Nanobody variants against a Streptomyces GNAT superfamily N-acetyltransferase

The target, which may be one domain of the enzyme: MRRAHGDDEVRNWFSYVVVPKCETWVAVAEGSVIGLLVLDGEELEQLYLDPSWRGRGVGDRFMDLAKQQRPDGLGLWTFQVNGPAQRFYERHGFIAVEHTDGLRNEEHEPDVRYTWQPHE

The starting nanobody: DVQLQESGGGSVQAGGSLTLSCTASGLDYGWTVAGWYRQAPGKERELIATIWVYNFGGYKDSVQGRFIITRDNTGDNTKSTVTLQMNRLKPEDTAVYYCNTINQGDVEKTWGQGTRVTVSS

The predicted pose of the binder on its target:
């Protein structure tokens, strides 16, 4: 069973989860970890930002980095109730391609599949 | 023409530190996003650290906490210096290190000669 969206749960930054087979990036500002990006193949598995650093462009920088590392395309899942995340991904050129009832995800929450492809 | 010049490499024992520097000339837009890459023998060049405007740094987990990328933001970005402080070096950090600029996902096509770092046990 897959995660329905990126990791929205706040984790203690001193104990964040590292998945050895994934490509993991850590954002740092003022000596502190403020964000996490996890890529698994073409899947954007996690994009987490410290709440006090949201709205300052860190997410935009992570998205630019993700596209650089995966120039052929990216995919992700997010919950249908998570309007802010959907607006963020759509602003970055992701397109919703499937809406589900959520029965196949661990949270049993309706989710949506987003994909991004480079433009010509 | 864009020219990138890396320096500061050398040989060091495991646990040691090195500071790499990068200068660039000929950039039309200056250093808006900069990155450090490395290429170990027989491997592809990989991005390991990047610095964004306002000095946010992004790091691969393999170097996070050990490497620190910084940029001089005090003036003309067309001649900015980008630095990589490498601490607690390990033999697996042995590689040729390159800097480059990243613009909207595109890496500048011209690469410098790099600076060699050798870490022995």
């Amino acid at each position: 069973m897959r995660r329905a969206h990126g990791d929205d749960e706040v984790r203690n930054w001193f104990s964040y989860v590292v998945v050895p087979k994934c490509e993991t990036w850590v954002a740092v500002a003022e000596g502190s970890v403020i964000g996490l990006l996890v890529l698994d193949g073409e899947e954007l598995e996690q994009l987490y930002l410290d709440p006090s650093w949201r709205g300052r462009g860190v997410g935009d920088r992570f998205m630019d980095l993700a596209k650089q590392q995966r120039p052929d395309g990216l995919g992700l899942w997010t919950f249908q109730v998570n309007g802010p995340a959907q607006r963020f991904y759509e602003r970055h050129g992701f397109i919703a391609v499937e809406h589900t009832d959520g029965l196949r995800n661990e949270e049993h929450e309706p989710d949506v599949r987003y994909t991004w492809q480079p433009h010509e | 023409d864009v020219q990138l010049q890396e320096s500061g490499g050398g040989s060091v024992q495991a646990g040691g530190s090195l500071t790499l520097s990068c200068t660039a000339s000929g950039l039309d837009y200056g250093w808006t996003v900069a990155g450090w890459y490395r290429q170990a023998p027989g491997k592809e060049r990989e991005l390991i650290a990047t610095i964004w405007v306002y000095n946010f740094g992004g790091y691969k987990d393999s170097v996070q906490g050990r490497f620190i990328i910084t940029r001089d933001n005090t003036g003309d970005n067309t001649k900015s210096t980008v630095t990589l402080q490498m601490n607690r070096l390990k033999p697996e950090d042995t590689a040729v290190y390159y800097c480059n600029t990243i613009n909207q996902g595109d890496v500048e096509k011209t690469w410098g000669q790099g600076t060699r770092v050798t870490v022995s046990s």

Residues are numbered sequentially along each chain, not by an antibody scheme. All structures and outcomes here are computed predictions, and none is an assay measurement.

The site combines a target strand, E23 to A29, with nearby helical residues including W53, V58, R61, F62, L65 and Q68. The starting binder pairs with the strand through backbone hydrogen bonds from G57, Y59 and D61, while its L47, K60 and Q64 lie against the strand's side chains. Binder W52 and F56 reach the helical residues, and binder Y37 and I102 meet target Q68. Each variant mutates the incumbent, the best design so far.

1. Y54N changes a CDR2 tyrosine that has no consistent contact with the target. The variant ranks higher and becomes the incumbent. N54 forms a hydrogen bond to the backbone of target R56, in a loop. The short amide probably suits this spot because it reaches a polar partner that the bulky ring leaves unused.

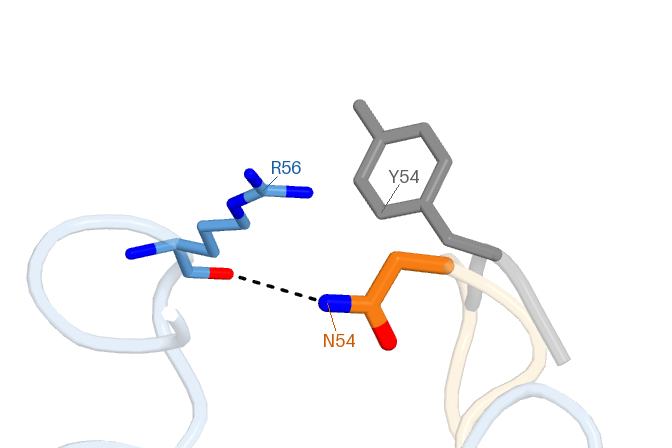
Y54N beside target R56, with the old side chain in gray, the new one in orange and target residues in blue. The close-ups each come from a single predicted structure, whose polar contacts are dashed; the discussion ignores those that don't recur across predictions.

2. G57T adds a side chain to the CDR2 glycine whose backbone pairs with target V28. The ranking is essentially unchanged, and glycine stays. T57 keeps the pairing and adds a hydrogen bond to the same residue's backbone, while binder W52 loses contact with target A27. The extra bond brings no evident net benefit.

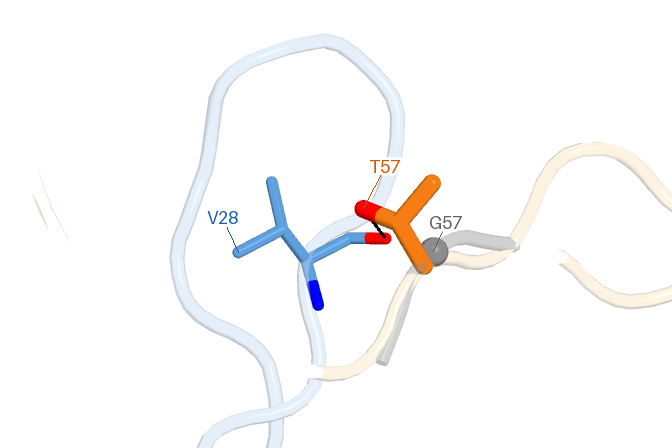
G57T with target V28.

3. W52T shrinks the CDR2 tryptophan that rests against target A27, R61 and F62. The result is a large predicted loss, and the mutation is dropped. The variant has no reliable pose from which to read contacts. In this incumbent, the tryptophan probably supplies nonpolar cover between strand and helix that neither threonine nor a neighboring binder residue can replace.

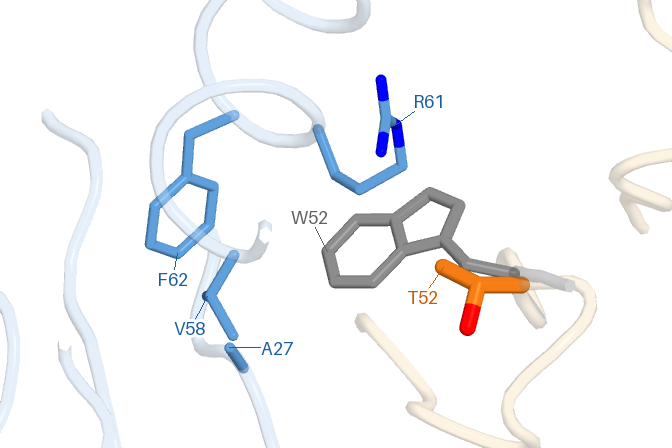
W52T laid onto the earlier design's pose, with target A27, V58, R61 and F62.

4. G57R puts a long, positive side chain on the glycine paired with target V28. The variant ranks about level with the incumbent and is not adopted. The backbone bond persists, arginine finds no further partner, and binder W52 again loses target A27. A contact made by the main chain plausibly depends little on the side chain.

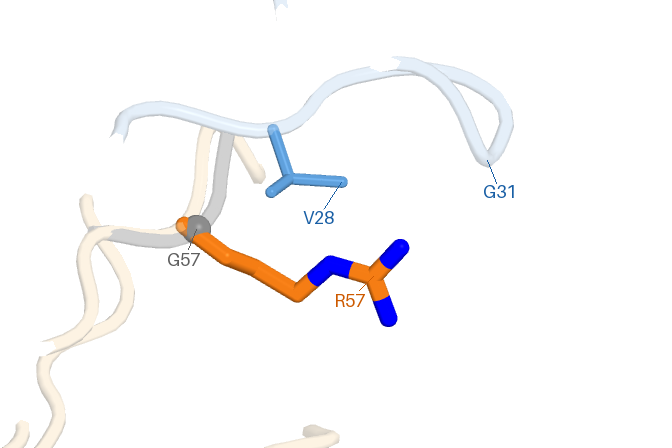
G57R with target V28 and G31.

5. Y59R replaces a CDR2 tyrosine that bonds to target V26 through its backbone and leans against target V28. The modelled interaction gets much weaker, so tyrosine stays. The variant cannot be placed on the target with confidence. A flexible, charged side chain is probably a poor substitute for the tyrosine's particular fit against the valine.

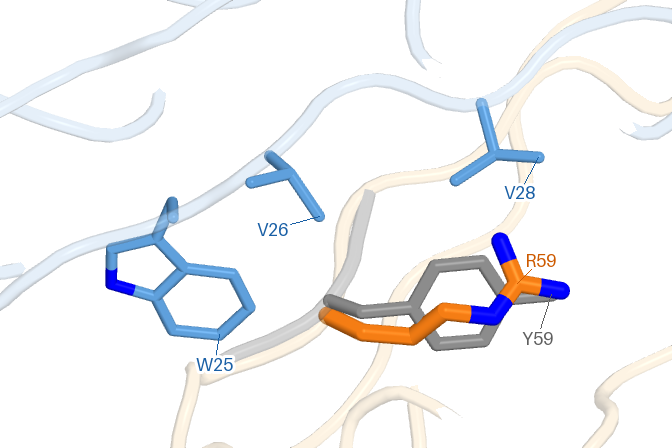
Y59R with target W25, V26 and V28.

6. F56K swaps lysine for the CDR2 phenylalanine that contacts target A29, W53 and V58. This variant ranks far lower and is set aside. No dependable pose emerges. The likely problem is the introduction of a positive charge into a mostly nonpolar patch, close to target R56; the result does not show that the ring itself is required.

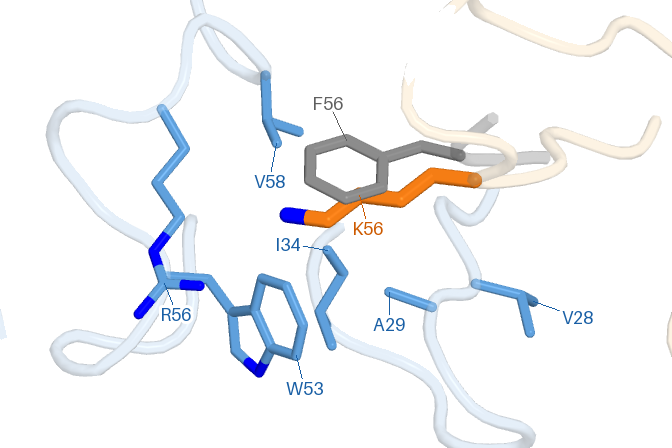
F56K laid onto the earlier design's pose, with target V28, A29, I34, W53, R56 and V58.

7. G58F places a ring on a CDR2 glycine that only grazes target W25, V26 and A27. It brings a predicted gain, and the incumbent now carries Y54N/G58F. F58 settles against target A27, V58, R61 and F62, while binder W52 gives up target A27 and F62. Phenylalanine appears to fill the largely hydrophobic space between strand and helix, taking over part of the tryptophan's role.

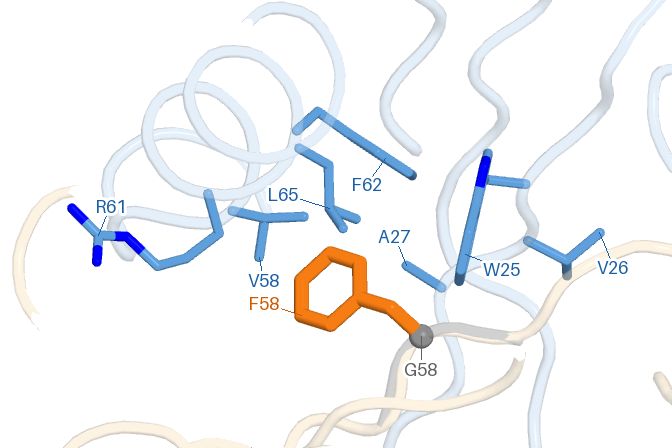
G58F with target W25, V26, A27, V58, R61, F62 and L65.

8. V33T adds polarity to a CDR1 residue in marginal contact with target R61. There is no appreciable change in rank, and valine is retained. T33 brushes the arginine just as lightly. The two side chains have similar shapes, and the hydroxyl gains no target partner, which may explain the tie.

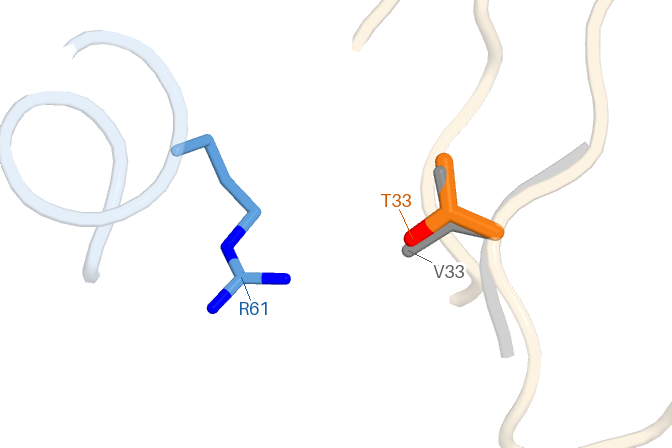
V33T with target R61.

9. A34L enlarges a CDR1 alanine that makes no regular target contact. The variant ranks lower, leaving the incumbent in place. L34 does not engage the target either, so the contacts offer no explanation. The extra bulk may disturb the nanobody's own packing.

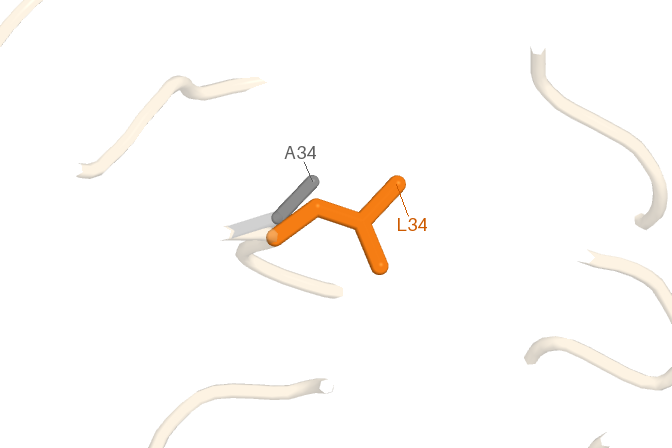
A34L, with no target residue close enough to be drawn.

10. G57E tests a negative charge at the binder position that pairs with target V28. The predicted interaction holds about steady, and the mutation is not kept. E57 preserves the backbone bond, and binder W52 picks up a contact with target D64. With polar, positive and negative replacements all neutral, position 57 seems to contribute mainly its backbone.

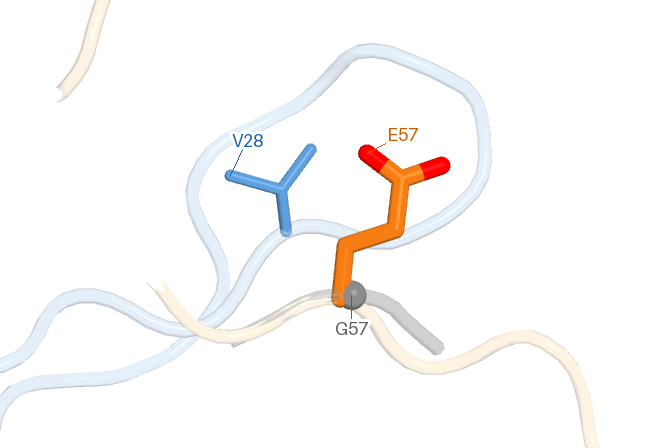
G57E with target V28.

11. F56G removes the binder ring that now lies against target A29, W53, R56 and V58. The ranking hardly moves, and the incumbent keeps phenylalanine. G56 merely skims target V28 and A29, so the ring's contacts appear dispensable here. This suggests that lysine brought an unfavorable group into the patch, although that variant also lacked binder F58, which may cushion the change.

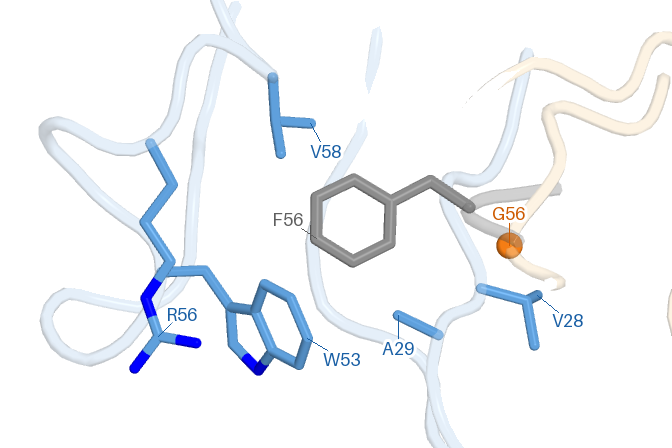
F56G with target V28, A29, W53, R56 and V58.

12. I102V trims a CDR3 isoleucine that by now has only slight contact with target Q68. The outcome is roughly a tie, so isoleucine remains. V102 sits loosely near target R61, L65 and Q68. Neither side chain is closely engaged, which probably makes one carbon matter little.

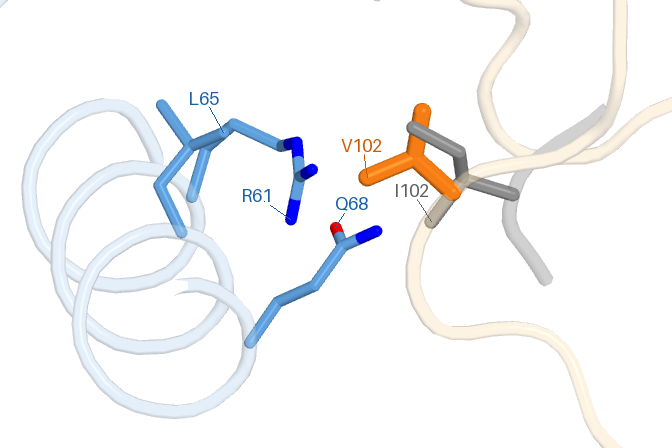
I102V with target R61, L65 and Q68.

13. A34M puts a long, flexible side chain on the CDR1 alanine, which stands clear of the target. A predicted loss follows, and alanine stays. M34 finds no lasting target contact, while binder Y37 loses its hydrogen bond to target Q68 and binder F56 loses target R56. Taken with leucine, this suggests that bulk here acts indirectly, perhaps by shifting the binding face.

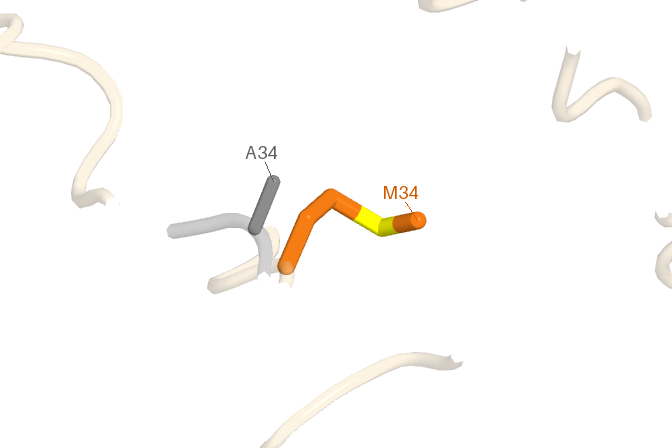
A34M, with no target residue close enough to be drawn.

14. F58W enlarges the binder ring seated against target A27, V58, R61 and F62. The variant falls far below the incumbent and is discarded. W58 keeps those partners and adds target L65, while binder F56 loses target R56. These changes do not account for so large a drop, but the indole may be too big to sit comfortably where phenylalanine fits.

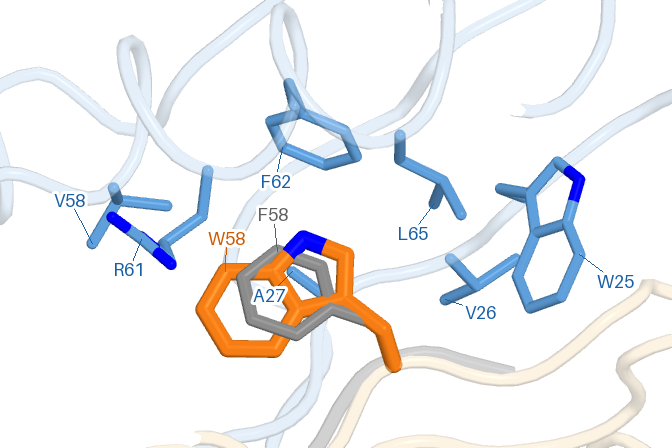
F58W with target W25, V26, A27, V58, R61, F62 and L65.

15. W52S puts a small polar residue in place of the CDR2 tryptophan, which now touches target G57 and R61. The modelled interaction gets stronger, and this variant becomes the incumbent. S52 has no persistent target contact. With binder F58 covering target A27 and F62, the tryptophan is probably redundant and may crowd its neighbor. That would explain the contrast with W52T, made before F58 was present, though serine and threonine are never compared in the same background.

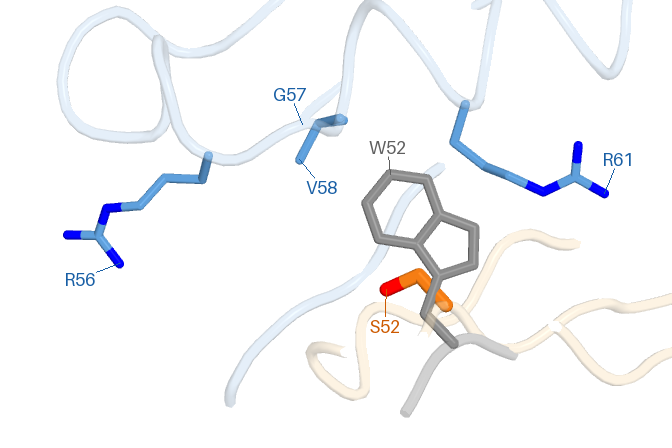
W52S with target R56, G57, V58 and R61.

16. Y59W substitutes a larger aromatic for the binder tyrosine that bonds to the backbone of target V26 and rests against target V28. It ranks much lower and is not carried forward. W59 retains both contacts, leaving the loss unexplained by them. Together with the arginine result, this points to a need for tyrosine's size, shape or hydroxyl, beyond simply having a ring.

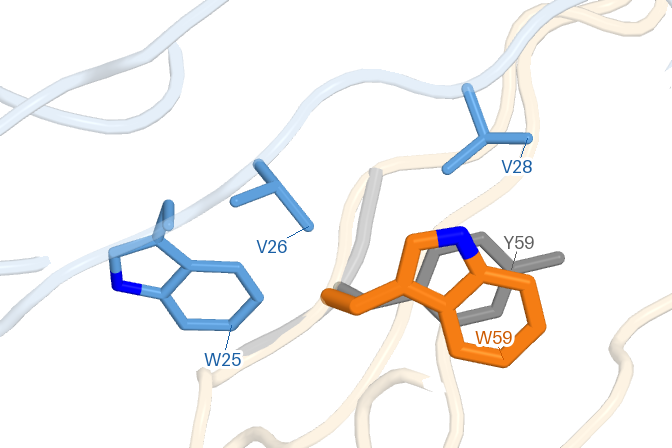
Y59W with target W25, V26 and V28.

The best design overall is W52S/Y54N/G58F, which ranks far above the start and has a confidently predicted interface.

Its sequence: DVQLQESGGGSVQAGGSLTLSCTASGLDYGWTVAGWYRQAPGKERELIATISVNNFGFYKDSVQGRFIITRDNTGDNTKSTVTLQMNRLKPEDTAVYYCNTINQGDVEKTWGQGTRVTVSS

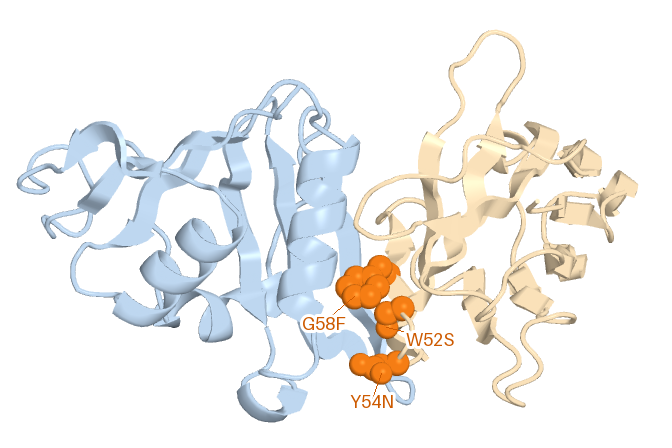
The whole final complex, with the target in pale blue, the binder in pale orange and the side chains that differ from the start as orange spheres.

For this target, the predictions favor a binder that pairs with the exposed strand and places one well-fitted ring between strand and helix. Binder G57, Y59 and D61 make the backbone bonds to target V28, V26 and T24. Binder F58 supplies the ring, meeting target A27, V58, R61, F62 and L65. Around this core, framework residues L47, K60 and Q64 cover target E23, W25 and V26, and Y37 bonds to target Q68; these framework positions and D61 remain untested.

On the binder, the predictions prefer phenylalanine at 58, tyrosine at 59, asparagine at 54 for the target's loop backbone, and alanine at 34. Serine is favored at 52 once F58 is present. Position 57 accepts varied side chains, 33 and 102 accept conservative changes, and 56 tolerates glycine alongside F58 despite the ring's broad contact. The choices to avoid are tryptophan at 58, tryptophan or arginine at 59, lysine at 56, added bulk at 34, and shrinking 52 while 58 is still glycine.